The binder covered a patch of β-strands and a long adjoining loop on a fibronectin type III domain of human CDON (cell adhesion molecule-related/down-regulated by oncogenes). The surface mixed hydrophobic and charged side chains with exposed backbone.

Target sequence: APIILSPPQTHTPDTYNLVWRAGKDGGLPINAYFVKYRKLDDGVGMLGSWHTVRVPGSENELHLAELEPSSLYEVLMVARSAAGEGQPAMLTFRTSKEK

The binder was a nanobody of 126 residues, numbered here sequentially along the chain rather than by an antibody scheme.

Starting sequence: QVQLVESGGGLVQAGDSLRLSCAASGRTFSIYYMGWFRQALGKEREFVAVIGPVLGRTYYTDSVKGRFTISRDNAKNTVYLQMNSLKPEDTAVYYCARLNPFADGKLSTESNYDYWGQGTQVTVSS

Computed backbone of the complex, before any changes:
């Protein structure tokens, strides 16, 4: 699983800079990362749809934009190699208040 | 893979309390939503409660709000259901379940859960 390094909050209301490094290697190069994120709902018991971004295996960060302020977001990411997808990593982060 | 084992069920009287436990095997317990469902004889399995990873956000079906509390102990890979003010209507087999991490939609939807325990019987007499 990837190891997420970025903190669980941001100083901005609508962006988040996700940073990670490769986890323990399964013996094969990582071809891509699939980064999924969604806003956590307000207590109505709903899971939102995942926004999914494919990132080349050579990269280790992703800038998320157009986020809602004062909100919780859930990030789920997996690495893919020739052997398939590994175990997911997860982070919850909070955006700051607008103004 | 992942095994979920419930315990703590039994026969009690209305108004009593019980605490159910669900021990999870496997790695990375702390990143999963964990839930409780129940099935009364002759009825469909229904959602009771769920607790999220990290911040531990909870959601309950209306009939148990204020009486039941879901909690988790990530160091012990265990999720709990504290059941207070039990009623005969709470009689059921209680199941622990793990949410599919890729699921979307309602937290109460049974098909979103990918691993299930064998259940523990709770019987509340009047």
């Amino acid at each position: 699983a990837p190891i997420i390094l970025s903190p669980p909050q941001t100083h901005t209301p609508d962006t988040y800079n996700l940073v990670w490094r490769a986890g323990k290697d399964g013996g094969l190069p990582i071809n891509a990362y699939f980064v999924k994120y969604r806003k956590l709902d307000d207590g109505v018991g709903m899971l939102g749809s995942w926004h999914t971004v494919r990132v080349p295996g050579s990269e280790n960060e992703l800038h998320l934009a157009e986020l809602e302020p004062s909100s919780l977001y859930e990030v789920l990411m997996v690495a893919r190699s020739a052997a398939g997808e590994g175990q997911p990593a997860m982070l919850t982060f909070r955006t700051s208040k607008e103004k | 893979q992942v095994q979920l084992v419930e315990s703590g069920g039994g026969l009690v009287q209305a108004g009593d309390s019980l605490r159910l436990s669900c021990a999870a095997s496997g790695r990375t317990f702390s990143i999963y939503y964990m839930g409780w469902f129940r099935q009364a004889l002759g009825k469909e399995r229904e959602f009771v409660a769920v607790i999220g990873p990290v911040l531990g956000r909870t959601y309950y079906t209306d009939s148990v709000k204020g009486r039941f509390t879901i909690s988790r102990d990530n160091a012990k890979n265990t999720v709990y259901l504290q059941m207070n003010s039990l009623k005969p209507e709470d009689t059921a087999v209680y199941y622990c379940a793990r949410l599919n991490p890729f699921a979307d939609g309602k937290l109460s939807t049974e098909s979103n859960y990918d691993y299930w325990g064998q259940g523990t019987q709770v019987t509340v007499s009047s």

Nothing was tested at the bench, so all structures and effects on binding were a model's predictions. Each mutant was made from the current lead, initially the starting design, and compared with it.

The Gly105 to Trp mutant, in CDR3, was predicted to be a weaker binder than the current lead. The glycine had formed a backbone-to-backbone hydrogen bond with target Leu47, whereas the mutant could not be placed reliably on the target. Where main chains approach so closely, an indole ring may have had no room.

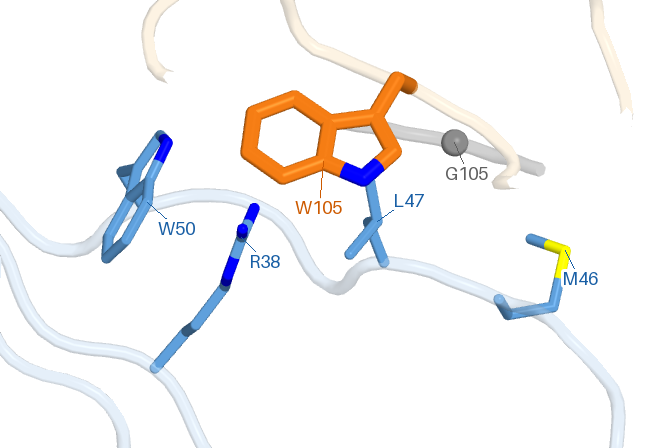
Gly105 to Trp, overlaid on the lead's pose near target Arg38, Met46, Leu47 and Trp50, with the old side chain gray, the new one orange and target residues blue. The close-ups each come from a single predicted structure, whose polar contacts are dashed; the text goes by what most predictions agree on, which may be fewer bonds.

All told, Pro53 to Ala, in CDR2, bound more weakly in the model. The proline had rested against target Met90, and with alanine the binding geometry became uncertain. A methyl group probably offered too little in exchange for that contact.

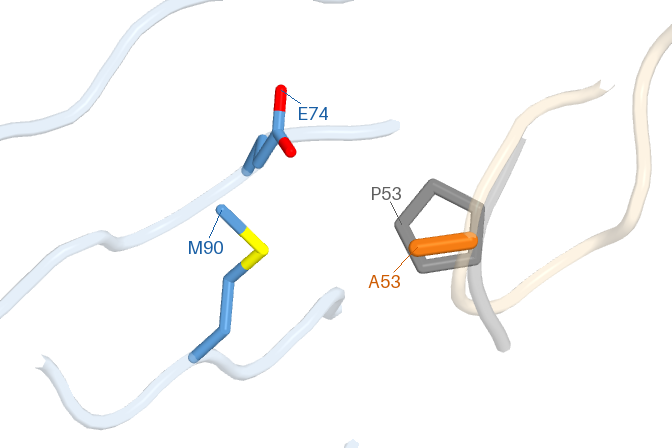
Pro53 to Ala, with target Glu74 and Met90.

In terms of predicted binding, Tyr33 to Ala, in CDR1, was a step backward. The tyrosine had lain against target Leu47 and Glu74 and hydrogen-bonded to the glutamate. No dependable pose emerged for alanine, which lacks both the reach and a polar tip.

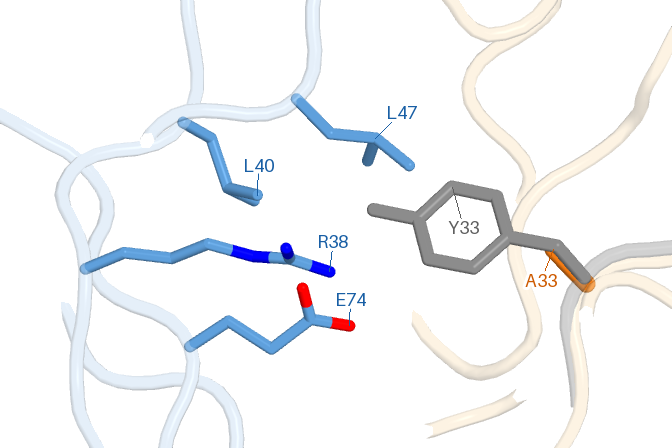
Tyr33 to Ala, overlaid on the lead's pose near target Arg38, Leu40, Leu47 and Glu74.

Tyr59 to Lys, in CDR2, was computed to be a probable impairment. The ring had covered Val44 and Gly45 in the target's long loop, and the mutant's placement was unresolved. A flat aromatic face plausibly suited that uncharged stretch better than a flexible, charged chain.

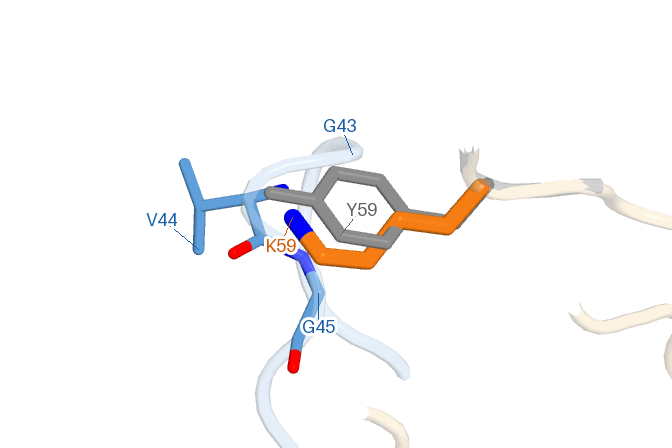
Tyr59 to Lys, overlaid on the lead's pose near target Gly43, Val44 and Gly45.

With Tyr33 to Val, modelled binding went down relative to the current lead, and again no convincing complex formed. Valine is hydrophobic but short, and cannot replace the hydrogen bond to target Glu74. Together with alanine, it suggested that this position needed length and a hydrogen-bond donor.

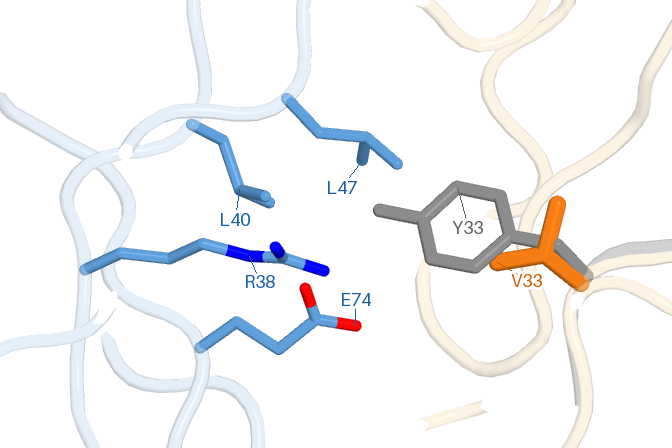
Tyr33 to Val, overlaid on the lead's pose near target Arg38, Leu40, Leu47 and Glu74.

One would expect the Pro101 to Trp mutant, in CDR3, to bind more weakly than the current lead. The proline had sat against target Leu76, but the model found no trustworthy arrangement with tryptophan. Added bulk or the loss of proline's grip on the loop's shape could have been responsible.

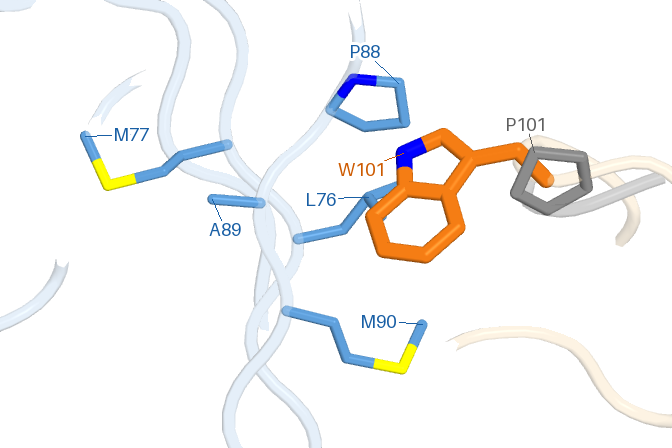
Pro101 to Trp, overlaid on the lead's pose near target Leu76, Met77, Pro88, Ala89 and Met90.

The Phe102 to Gly mutant, in CDR3, was predicted to bind much like the current lead. The ring had leaned on target Lys36 and Leu76, while glycine only grazed target Trp50. Elsewhere, binder Pro101 gained a backbone hydrogen bond to Trp50 and binder Val54 reached target Met90. Binder Arg57 lost its hydrogen bond to the backbone of target Asp41 and neared the like charge of target Arg94, and binder Asp104 left target Leu47. Gains and losses may have cancelled, and the mutation was not kept.

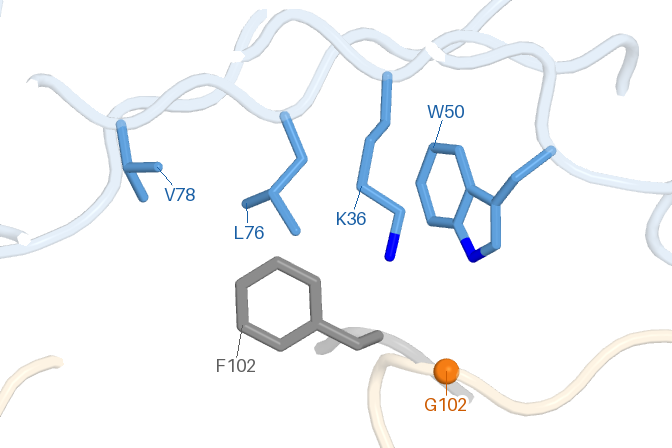
Phe102 to Gly, with target Lys36, Trp50, Leu76 and Val78.

All told, Leu55 to Tyr, in CDR2, bound about the same in the model. Tyrosine preserved leucine's contacts with target Leu72 and Thr92 and added a hydrogen bond to the backbone of target Pro8, while binder Asp104 lost touch with target Leu47. An exposed hydrogen bond competes with water, which may be why this one brought no net benefit. The starting design remained the lead.

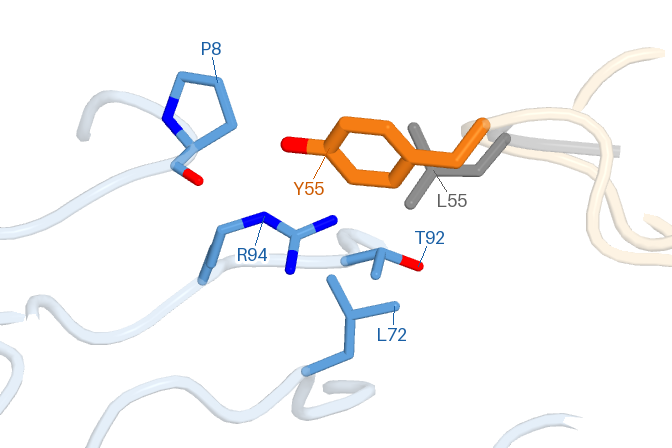
Leu55 to Tyr, with target Pro8, Leu72, Thr92 and Arg94.

For predicted binding, Gly105 to Leu was a step back from the current lead. As with tryptophan, a pose that paired this backbone with target Leu47 gave way to an uncertain one. The site seemed to need glycine's small size or its freedom to adopt unusual backbone angles.

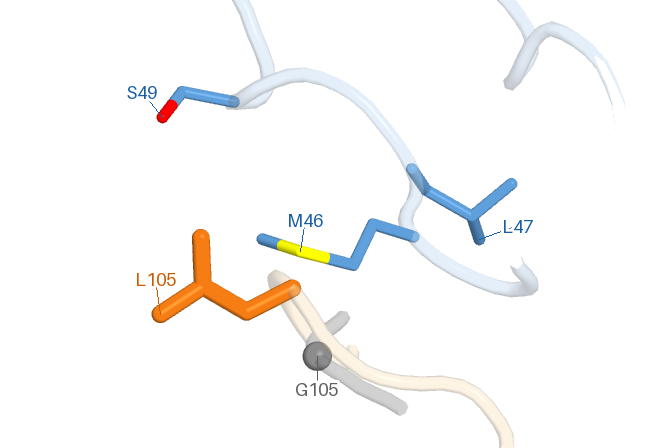
Gly105 to Leu, with target Met46, Leu47 and Ser49.

Pro53 to Lys was computed to be a probable improvement. In place of proline's contact with target Met90, lysine stretched along target Leu40 and Glu74 and formed a salt bridge with the glutamate. Binder Tyr33 gave up its contacts with Glu74, and binder Arg57 lost its hydrogen bond to target Asp41. Meanwhile, binder Val54 met target Leu72 and binder Phe102 met target Pro88. The likely advantage was a long hydrocarbon stem ending in a complementary charge, neither of which alanine had offered. This mutant became the current lead.

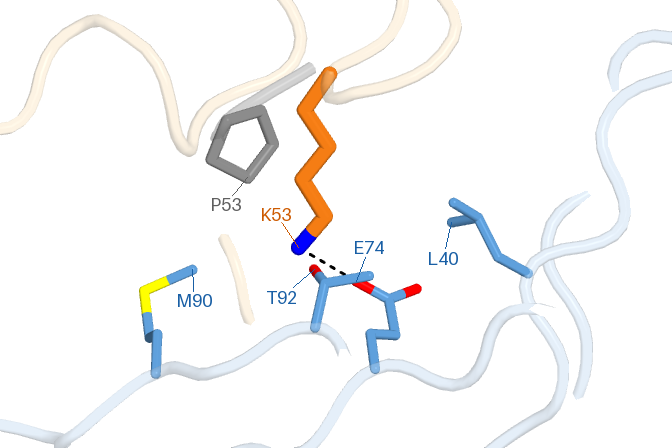
Pro53 to Lys, with target Leu40, Glu74, Met90 and Thr92.

With Phe102 to Gly, now alongside Lys53, modelled binding stayed flat. The ring's contacts with target Lys36, Leu76 and Pro88 vanished, but the backbone hydrogen bond that this position made to target Trp50 in the lead survived, and binder Arg57 settled against target Gly43. The ring thus appeared dispensable in both backgrounds, although the lead retained it.

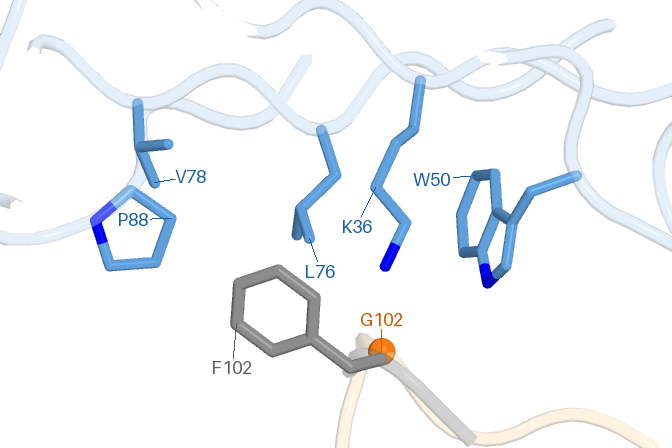
Phe102 to Gly, with target Lys36, Trp50, Leu76, Val78 and Pro88.

One would expect the Tyr33 to Arg mutant to bind more tightly than the current lead. The tyrosine had by now been touching only target Leu40 and Leu47. Arginine kept the Leu47 contact, lay against target Asp42 and formed salt bridges with Asp42 and Glu74. Binder Arg57 also gained a salt bridge with target Asp41 and a contact with target Gly43. These attractions apparently outweighed repulsion from the nearby target Arg38, and the mutation was carried forward with Lys53.

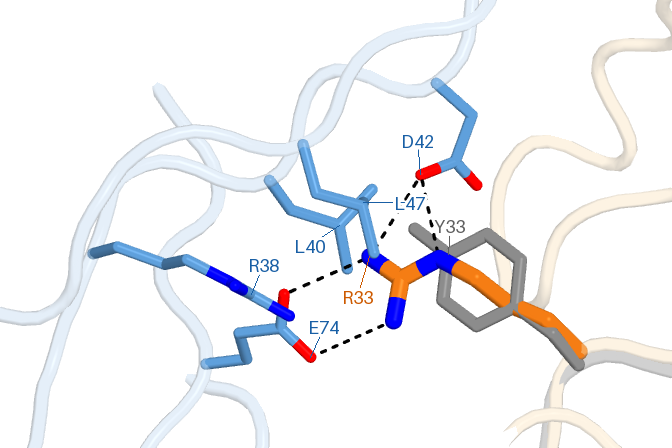
Tyr33 to Arg, with target Arg38, Leu40, Asp42, Leu47 and Glu74.

The Ile31 to Leu mutant, in CDR1, was predicted to be a stronger binder than the current lead. Both isomers touched target Met90, and the only new contact lay elsewhere, between binder Phe102 and target Val78. Different branching may have improved the fit, but the contacts did not really explain the gain. Leu31 joined Arg33 and Lys53 in the lead.

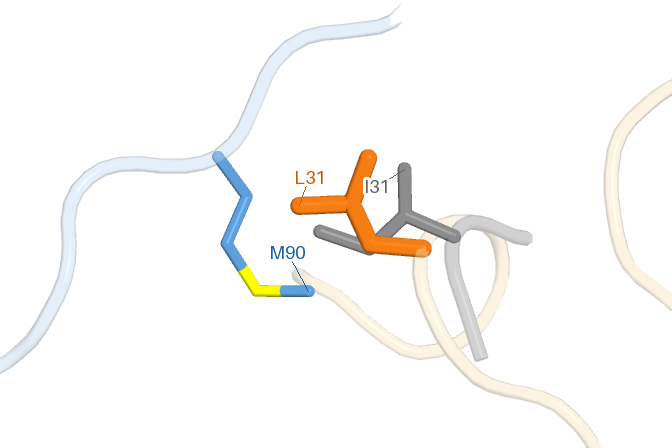
Ile31 to Leu, with target Met90.

All told, Arg33 to Glu bound far more weakly in the model. Arginine had bridged target Asp42 and Glu74 and touched Leu47, whereas glutamate held no stable contact with the target. Binder Lys53 also lost its packing against target Leu40 and Glu74, and binder Arg57 its salt bridge with target Asp41. Binder Leu99 reached Leu47, to little avail. A negative charge facing an acidic patch probably disturbed the whole neighborhood.

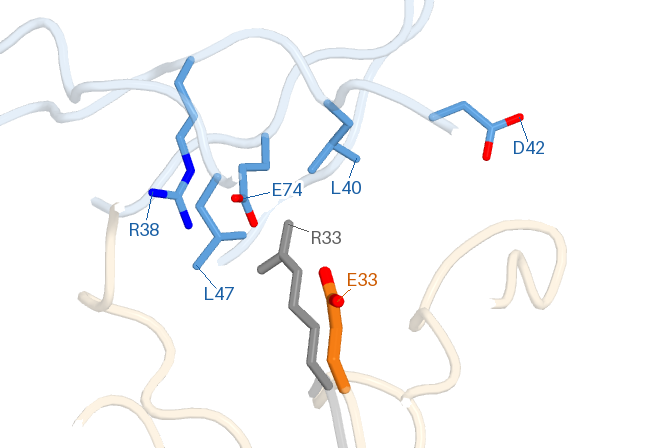
Arg33 to Glu, with target Arg38, Leu40, Asp42, Leu47 and Glu74.

In terms of predicted binding, Lys53 to Trp was a large step backward. Tryptophan touched target Met90, as proline once had, but gave up the Leu40 contact and the Glu74 salt bridge. In CDR3, Pro101 came away from target Leu76 and Met90, and Phe102 from target Pro88. The bulky ring seemed both to forfeit the charge pairing and to unseat the neighboring loop.

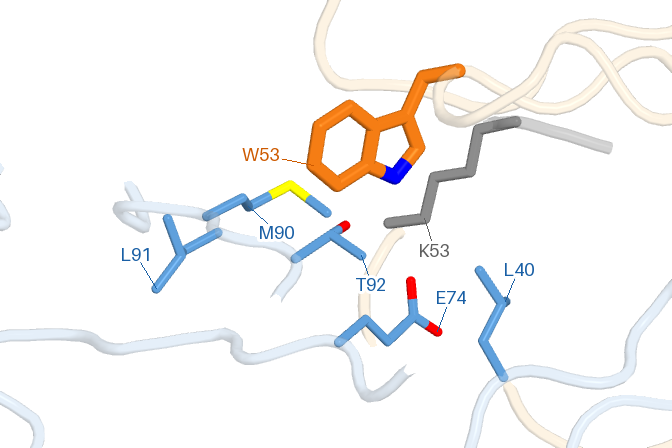
Lys53 to Trp, with target Leu40, Glu74, Met90, Leu91 and Thr92.

Leu107 to Arg, in CDR3, was computed to be a probable wash. Arginine retained the backbone pairing with target Gly45 and the contacts with Gly45 and Leu47, and it also reached target Asp42, hydrogen-bonding to its backbone. Its stem evidently stood in for leucine, while its charge found no salt bridge. The mutation was not adopted.

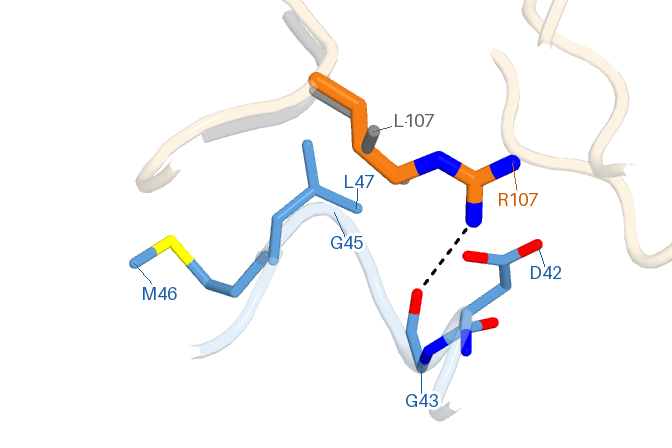
Leu107 to Arg, with target Asp42, Gly43, Gly45, Met46 and Leu47.

The best design overall combined Ile31 to Leu, Tyr33 to Arg and Pro53 to Lys. It was predicted to bind far better than the starting design, with moderate confidence in the modelled interface.

Final sequence: QVQLVESGGGLVQAGDSLRLSCAASGRTFSLYRMGWFRQALGKEREFVAVIGKVLGRTYYTDSVKGRFTISRDNAKNTVYLQMNSLKPEDTAVYYCARLNPFADGKLSTESNYDYWGQGTQVTVSS

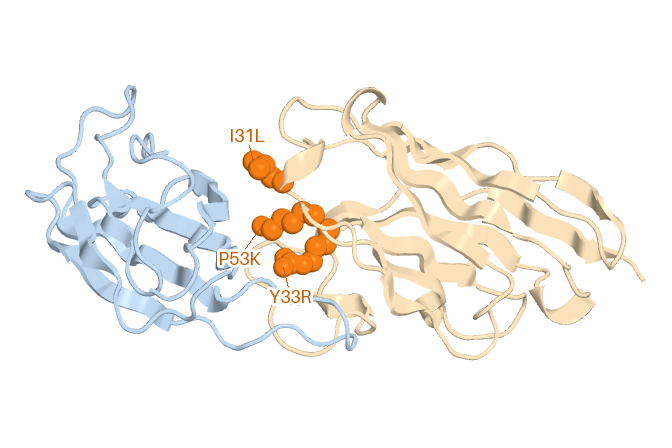
The final complex, with the target pale blue, the binder pale orange and the side chains that differ from the start as orange spheres.

For this target, the predictions favored long, positively charged side chains facing the acidic residues: binder Arg33 toward target Asp42 and Glu74, and binder Lys53 toward Glu74, accompanied by binder Arg57 at target Asp41. Around these they favored leucine at binder position 31 against target Met90, proline at 101 against target Leu76, tyrosine at 59 over target Val44 and Gly45, and glycine at 105 for backbone pairing with target Leu47. Binder positions 55, 102 and 107 tolerated the substitutions tried, but extra hydrogen bonds at 55 and 107 earned no predicted gain. The changes to avoid, by these predictions, were a short or acidic side chain at 33, alanine or tryptophan at 53, lysine at 59, and added bulk at 101 or 105.